Scientist: The target is a SnoaL-like domain-containing protein from Acinetobacter.

Target sequence: MPTEIIGDSYLGKEILQQIQDWDQAVINKDIDQITDHCAEDVSMFDVSSQMNGIEEYKTEWYKFSPYFNENMMISRKDIKVYTSDDLAIVHCFSKVEHKALVGKIKMPWCRTTICMKKEDQNWRLIHQHISMPINLADGKAIVLKDEPKLKLLG

Starting binder: SKEVVEKILKKFGIDPEENEFAYDLVEAVYDVKEENGIDEEKLLEIVKALFKFYGVLSYDFRER

Computed backbone of the complex, before any changes:
Amino acid sequence: MPTEIIGDSYLGKEILQQIQDWDQAVINKDIDQITDHCAEDVSMFDVSSQMNGIEEYKTEWYKFSPYFNENMMISRKDIKVYTSDDLAIVHCFSKVEHKALVGKIKMPWCRTTICMKKEDQNWRLIHQHISMPINLADGKAIVLKDEPKLKLLG
Amino acid sequence: SKEVVEKILKKFGIDPEENEFAYDLVEAVYDVKEENGIDEEKLLEIVKALFKFYGVLSYDFRER
């Protein structure tokens, strides 16, 4: 499914570039670039944690970063961008893989929402939400391996 | 190599019978280790990164 931009197409392309730059900064473990892309009061809902403010994010990043490197890949699929003036919302499916594991295992897709606000001529991340769907009957994650579609009963 | 995969999972406090994703991931990483000769430290690095991202491990694991 191709990337879809709802709103001004120039702003939408600018937002997509910012996400790409942020992903590259994460892969490069470039904390200065990562935090330059974030608002000071950014909020993050990761798969199993949450952080409020850039200082909490930095603290958690330093615990995480020894394990993340240029052999990791971030993939995004079914990207939809909504833009209005100085606000943007992006949702997609995203996953993290290691280059050595390509073809050995299919990593699960997560559902991802990214919110950005333009501050001082720069788009900055104000919120990110990464989740996996859950089956409340047993409390287990629903693993989206091949095709990140919502299945309807019937 | 099932015994080795289970031993690695138990090091992380993961029941091999209750977490299929964790089992499949460790198995895949172990197979790559055996095929390409990467050392155990690199294997654990890959496992930890992916476990942490996907919420298999708590954030306070191995912080100090």
């Amino acid at each position: 499914m191709p990337t879809e931009i709802i709103g001004d197409s120039y702003l939408g392309k600018e937002i997509l570039q910012q996400i790409q730059d942020w992903d590259q900064a994460v892969i490069n473990k470039d904390i200065d670039q990562i935090t330059d892309h974030c608002a000071e009061d950014v909020s993050m809902f990761d798969v199993s944690s949450q952080m409020n403010g850039i200082e909490e994010y930095k603290t958690e990043w330093y615990k995480f970063s020894p394990y993340f490197n240029e052999n990791m890949m971030i993939s995004r699929k079914d990207i939809k961008v909504y833009t209005s003036d100085d606000l943007a919302i992006v949702h997609c499916f995203s996953k993290v893989e290691h280059k050595a594991l390509v073809g050995k295992i299919k990593m699960p897709w997560c559902r991802t929402t990214i919110c950005m606000k333009k501050e001082d001529q720069n788009w900055r991340l104000i919120h990110q939400h990464i989740s996996m769907p859950i089956n409340l009957a047993d409390g287990k994650a629903i693993v989206l391996k091949d095709e990140p579609k919502l299945k309807l009963l019937g | 190599s099932k015994e080795v995969v289970e031993k690695i999972l138990k090091k992380f406090g993961i029941d091999p019978e209750e977490n299929e994703f964790a089992y499949d991931l460790v198995e895949a990483v172990y197979d790559v280790k055996e095929e390409n000769g990467i050392d155990e430290e690199k294997l654990l690095e890959i496992v930890k990164a992916l476990f942490k991202f996907y919420g298999v491990l708590s954030y306070d694991f191995r912080e100090r």

All structures and binding outcomes here are computed predictions, not measurements.

What happens with D24L, L25F and L50F?

Colleague: That mutant underperforms badly in silico. On binder helix 2, Leu24 gives up the salt bridge to target Lys145, while Phe25 adds target Leu101. On helix 3, Phe50 reaches more residues, but neighboring Tyr54 loses its hydrogen bonds to the target backbone. The extra bulk may displace it.

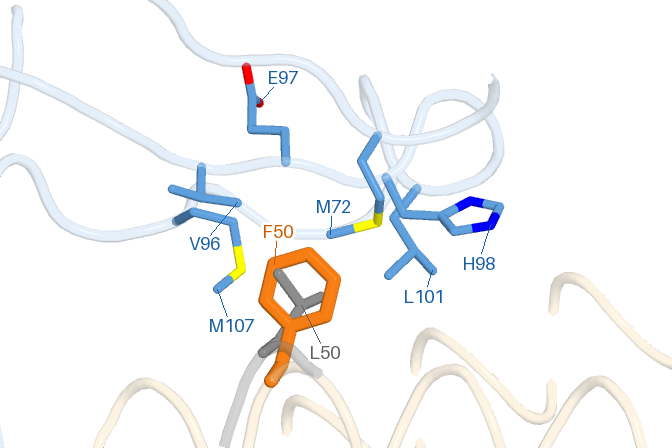
L50F is shown with the old side chain gray, the new one orange, and target residues including Met72, Val96 and Met107 blue. Each close-up shows one of several predicted models, with close polar atoms joined by dashes; the text counts only contacts that most of the models share.

Scientist: And E35D, I46Y, K48S and Y59H?

Colleague: The calculation disfavors them against the reference, still the starting binder. His59, in a binder loop, gains hydrogen bonds to target Ser48 and Glu60, and Tyr46 packs more widely. However, binder Ser48 leaves target Tyr67, and binder Leu50 and Phe53 lose target Val96, which may outweigh those gains.

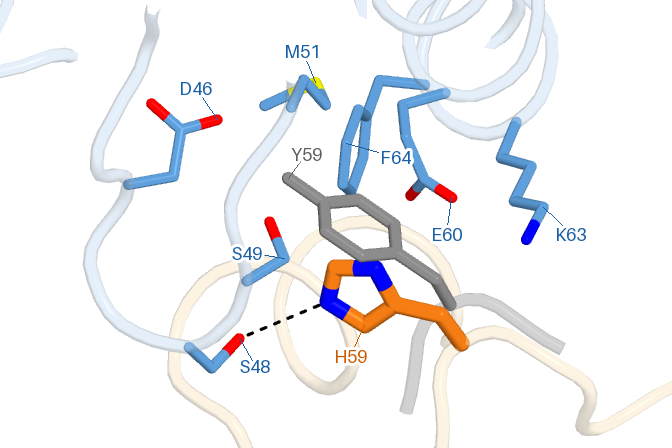
Y59H is shown with target Ser48, Glu60 and Phe64.

Scientist: What about A28Q, Y54P, G55E and Y59V?

Colleague: They are strongly disfavored by the calculation, and no reliable bound arrangement emerges. Proline cannot reproduce binder Tyr54's hydrogen bonds and could distort helix 3, though any of these edits may contribute.

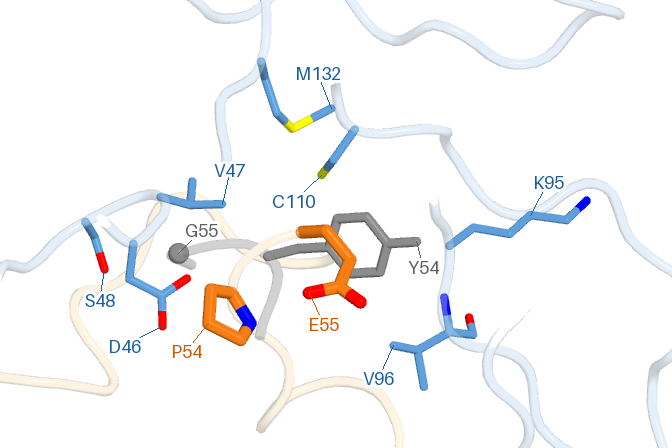
Y54P and G55E are shown with target Val47, Ser48, Val96 and Cys110.

Scientist: How do E45M, L50F and Y54L fare?

Colleague: They underperform in silico. Binder Met45 keeps target Tyr67, and Phe50 broadens its contacts. Leu54 still lies against target Met107 and Pro108, but has no hydroxyl to bond with the backbone of Val96 and Pro108. Hydrophobic contact alone seems insufficient there.

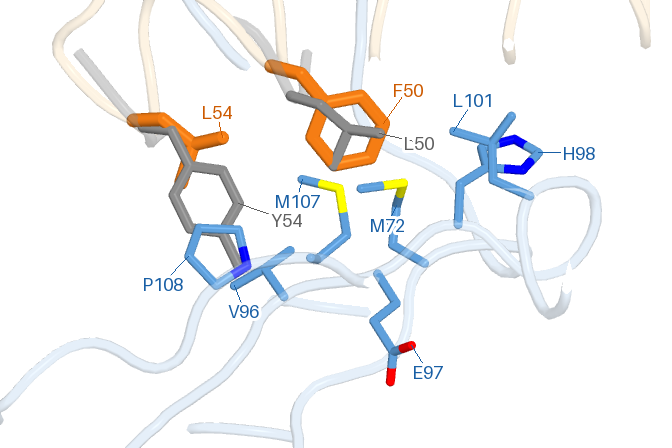
Y54L and L50F are shown with target Val96, Met107 and Pro108.

Scientist: What comes of F21Y, D24E and K52H?

Colleague: This mutant is disfavored by the calculation. On binder helix 2, Tyr21 adds packing and a hydrogen bond to the backbone of target Lys106. Glu24 retains the salt bridge, and His52 still meets target Phe64, so the contacts don't explain the decline.

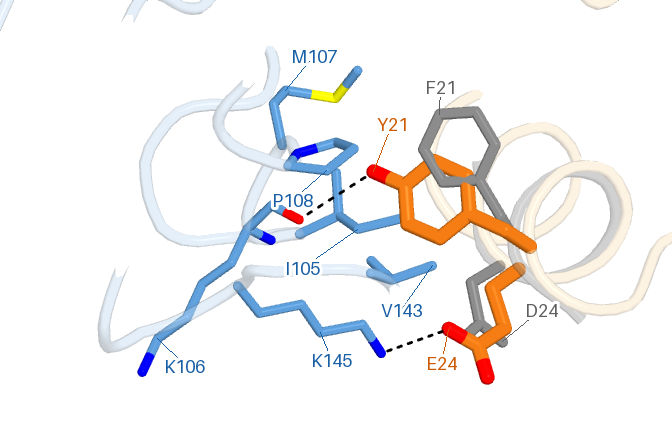
F21Y and D24E are shown with target Lys106, Met107 and Lys145.

Scientist: And K48W, L50W and F53M, all on helix 3?

Colleague: In silico, they underperform by a wide margin. Binder Trp48 loses target Tyr67, positions 50 and 53 both lose target Val96, and Tyr54 drops its bond to target Pro108. Tryptophan at 50 may be too large for the helix to settle.

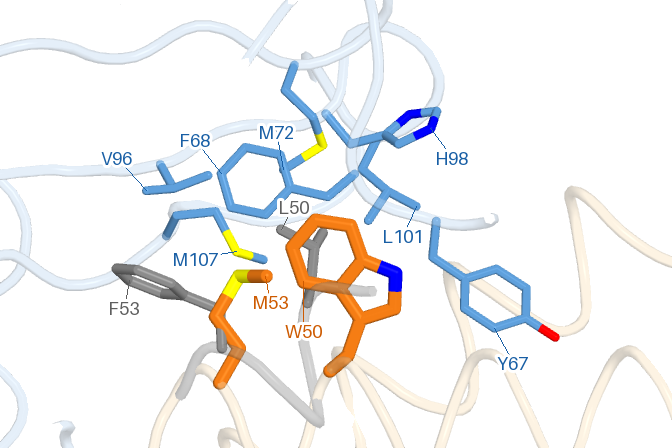
L50W and F53M are shown with target Phe68, Met72 and Val96.

Scientist: What do E18V, L25F, E45I and A49L do?

Colleague: They underperform the reference in silico. Binder Ala49 touches target Tyr67; leucine there also reaches Phe68 and Met72, while binder Phe25 adds target Leu101. More hydrophobic contact doesn't help here, and the contacts leave the reason unclear.

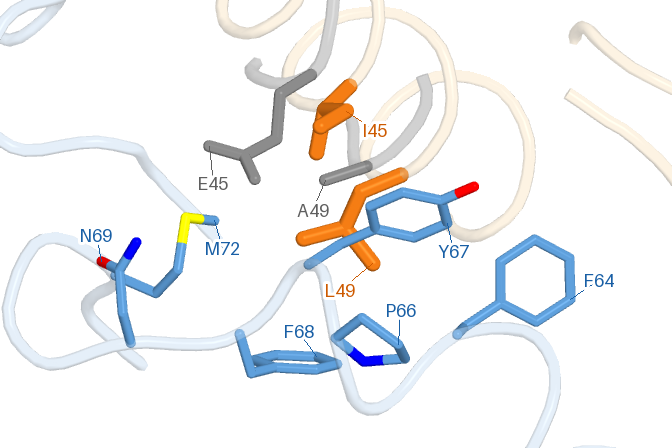
A49L and E45I are shown with target Tyr67, Phe68 and Met72.

Scientist: How about L25R, A49K and G55Q?

Colleague: The calculation heavily disfavors them and cannot place the binder with confidence. In the reference, Leu25 rests on target Ile105 and Met107, and Ala49 on target Tyr67. Burying long, charged side chains against those surfaces is probably costly.

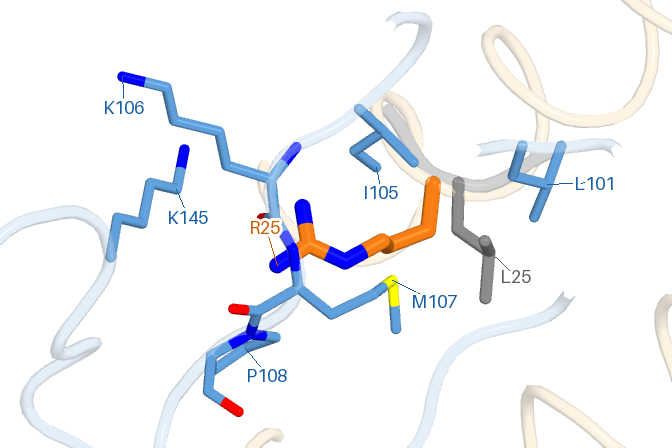
L25R is laid onto the earlier design's pose, with target Ile105 and Met107.

Scientist: And V29A, K52F and F53S?

Colleague: This mutant outperforms in silico and becomes the reference. On binder helix 3, Phe52 replaces a flexible, charged chain with a ring against target Phe64, plausibly a better match. Ser53 keeps target Val96, while Ala29 nearly lets go of target Leu101. Binder Ile46, Leu50 and Tyr54 all gain contacts, suggesting snugger seating, though no edit is isolated.

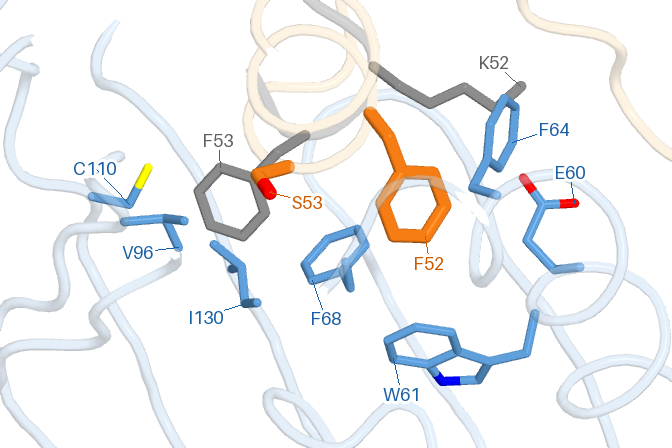
F53S and K52F are shown with target Phe64, Phe68 and Val96.

Scientist: What about D24E, D31I, V32A and N36Q, on helix 2?

Colleague: The calculation favors them, so all four join the reference. Binder Ile31 newly leans on target Lys104, presumably along its hydrocarbon stem, while Ala32 keeps that lysine but releases target Ala100 and Leu101. Gln36, longer than asparagine, now hydrogen-bonds to Ala100's backbone. Any of these may contribute.

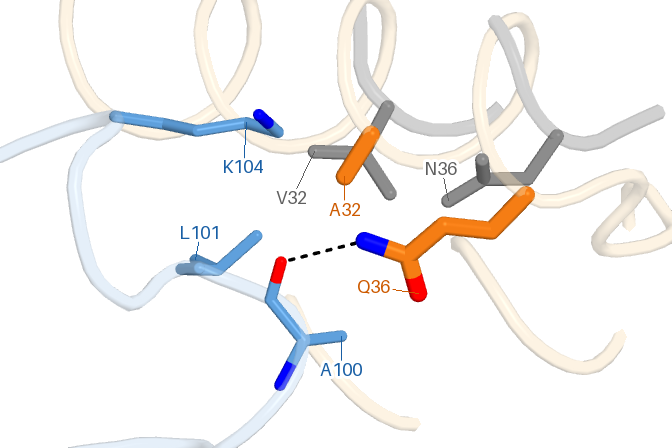
V32A and N36Q are shown with target Ala100, Leu101 and Lys104.

Scientist: How do K48R, V56I and Y59K compare?

Colleague: They come out about level in silico and aren't kept. Binder Arg48 lies against target Tyr67 as lysine does, and loop positions 56 and 59 make no lasting contact before or after.

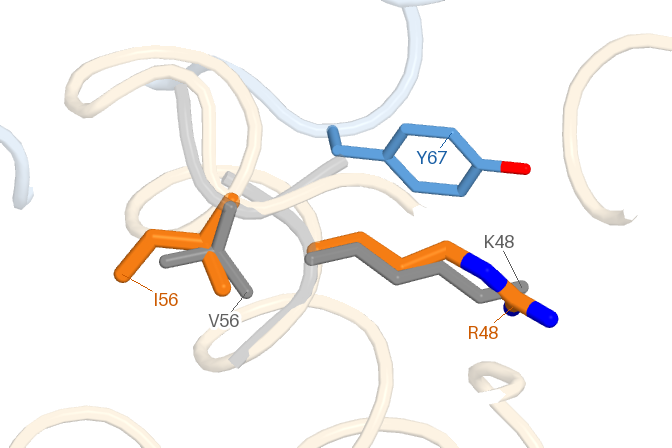
K48R and V56I are shown with target Tyr67.

Scientist: And E18K, F21V and E35L?

Colleague: They underperform severely in silico, and the binder shifts. Its Val21 trades the ring's packing on target Met107 and Pro108 for Met132, and its Leu35 cannot form the salt bridge to target Lys104. Helix 2 may thus lose an anchor at each end.

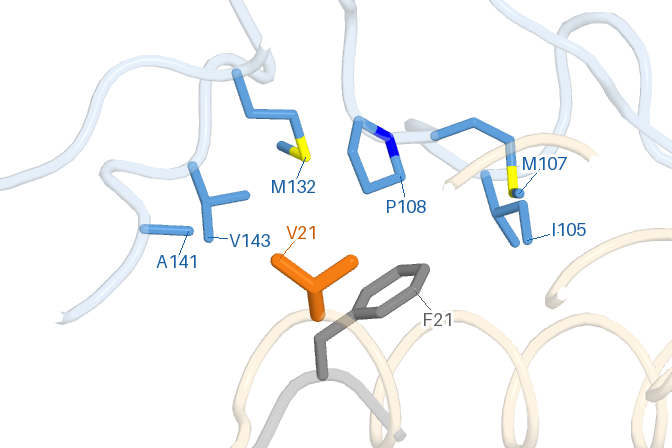
F21V is shown with target Met107, Pro108 and Met132.

Scientist: What happens with L43M, E45N and S58I?

Colleague: They are favored by the calculation, making this mutant the reference. Binder Asn45 settles against target Tyr67, which glutamate only grazes, and Phe52 exchanges that tyrosine for target Glu60 and Phe68. Met43 and Ile58 have no stable target contact, so any contribution from them is probably indirect.

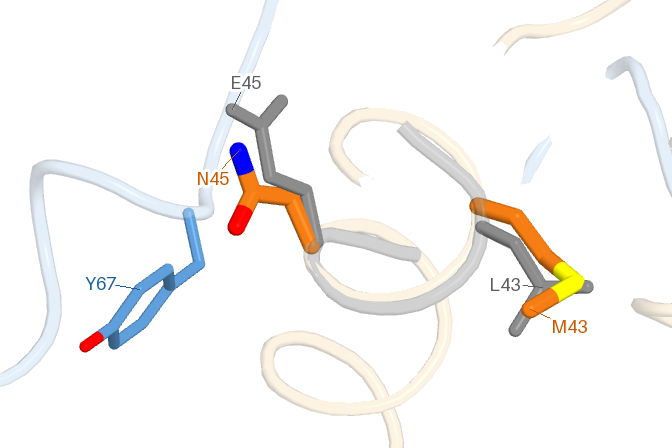
E45N and L43M are shown with target Tyr67.

Scientist: How about E35Y, K48M, Y54W and F61L?

Colleague: The calculation sharply disfavors this mutant. Binder Trp54 loses tyrosine's hydrogen bonds and its packing against target Val96, Met107 and Cys110. Tyr35 also forfeits the salt bridge and Leu61 leaves target Phe64, so several losses could be responsible.

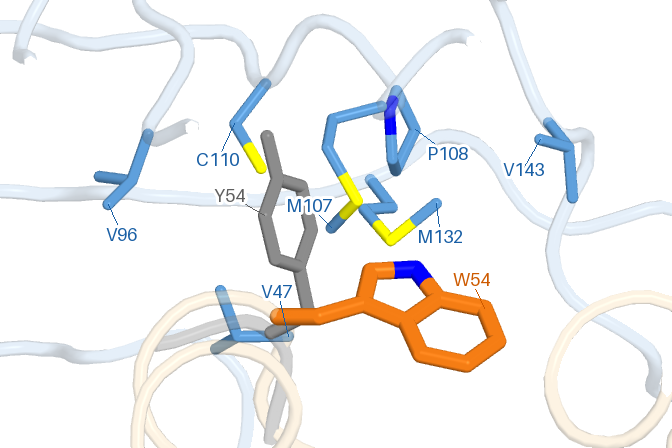
Y54W is shown with target Val96, Pro108 and Met132.

Scientist: And N45Y, I46Y, F52V and R64S?

Colleague: These underperform in silico. Both new tyrosines preserve their positions' contacts, but binder Val52 holds only target Phe64, losing Glu60 and Phe68. Valine is probably too short to span that patch.

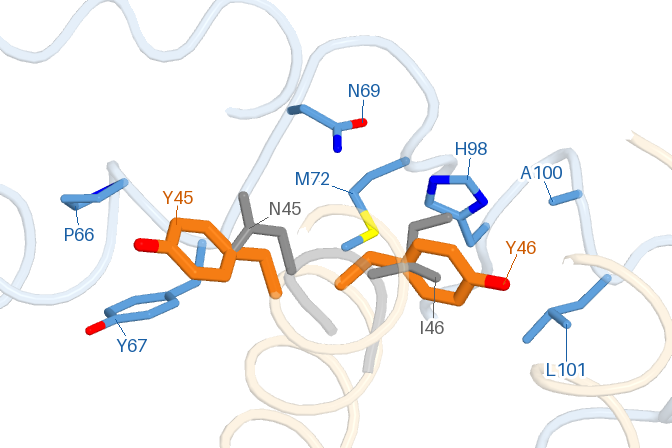
I46Y and N45Y are shown with target Tyr67, His98 and Leu101.

Scientist: What do L25K, E35D, A49S and F61W give?

Colleague: A mutant that greatly underperforms in silico. The edited positions keep their partners, but binder Phe21, Glu24 and Ala28 lose target Met107, Lys145 and Lys104, respectively. Lys25 and Ser49 bring polar groups onto largely hydrophobic target surfaces, where shedding water may be expensive.

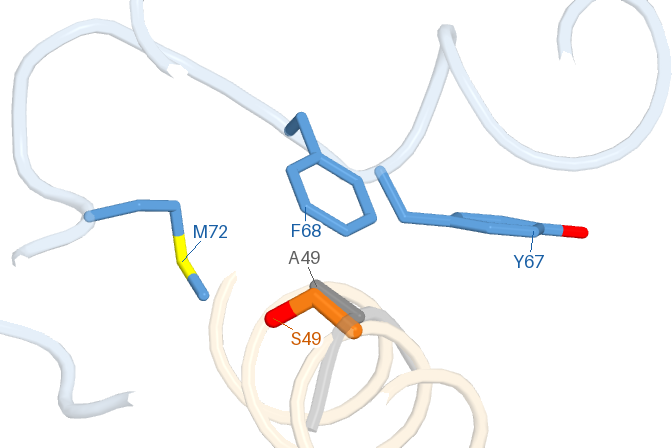
A49S is shown with target Tyr67, Phe68 and Met72.

Scientist: What about Q36W, N45F and Y54W?

Colleague: They are strongly disfavored by the calculation. Binder Trp36 loses the hydrogen bond to target Ala100, and Trp54 again loses those to target Val96 and Pro108. Added packing, including Phe45 on target Pro66, apparently cannot compensate.

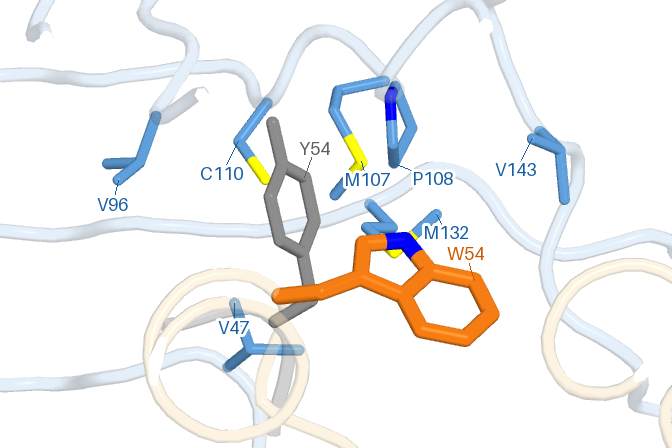
Y54W is shown with target Val96, Pro108 and Cys110.

Scientist: And E35D, L50Y and E63Q?

Colleague: In silico, they underperform badly. Binder Asp35 keeps its salt bridge, and Gln63 stays off the target. Tyr50 bonds to the backbone of target His98 but leaves Met72 and Val96, suggesting that leucine's hydrophobic fit matters more.

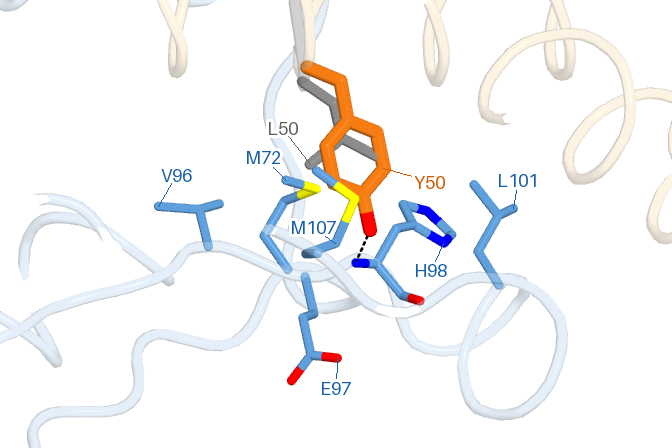
L50Y is shown with target Met72, Val96 and His98.

Scientist: How do A32L, E35D and L50V fare?

Colleague: The calculation disfavors them heavily. Binder Val50 retains only target Met107, probably lacking leucine's reach. Leu32 adds target Ala100, yet binder positions 28, 31 and 35 lose target Lys104 and Gln36 loses its hydrogen bond, perhaps through crowding.

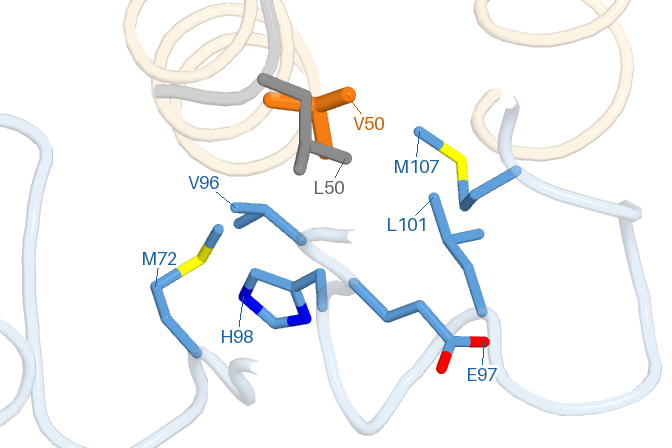
L50V is shown with target Met72, Val96 and Met107.

Scientist: Which design is best overall?

Colleague: The one carrying V29A, K52F and F53S, then D24E, D31I, V32A and N36Q, then L43M, E45N and S58I. It far outperforms the start in silico, with a confidently predicted interface.

Its sequence: SKEVVEKILKKFGIDPEENEFAYELVEAAYIAKEEQGIDEEKMLNIVKALFFSYGVLIYDFRER

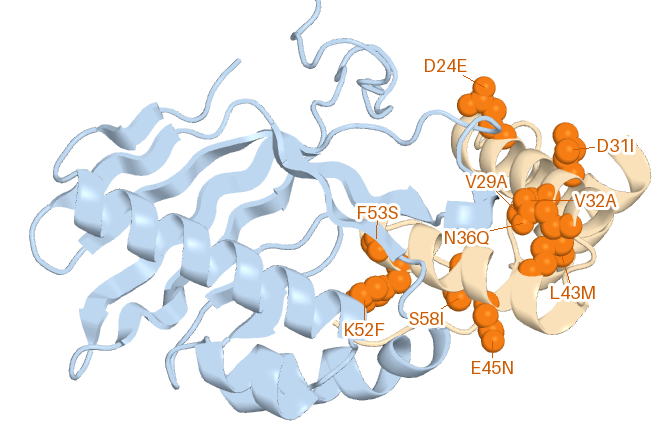
The final complex is shown with the target pale blue, the binder pale orange, and side chains that differ from the start as orange spheres.

Scientist: So what does this target want from a binder?

Colleague: The edits come in groups, so individual preferences are inferences. On binder helix 3, the predictions favor Tyr54, bonding to the backbone of target Val96 and Pro108, and a medium-sized hydrophobic Leu50 against target Met72, Val96 and Met107. Around these, they favor small residues at 49 and 53, Ile46 against target His98 and Leu101, and Phe52 against target Phe64 and Phe68.

On helix 2, they favor Phe21 on target Met107 and Pro108, Leu25 on target Ile105, and Gln36 reaching the backbone of target Ala100. Hydrophobic Ile31, small Ala32 and acidic Glu35 surround target Lys104.

The calculation disfavors every mutant that replaces binder Leu50 or Tyr54, puts charge or bulk at 25 or 49, or removes the charge at 35. Extra contacts from larger side chains are no reliable sign of better predicted binding.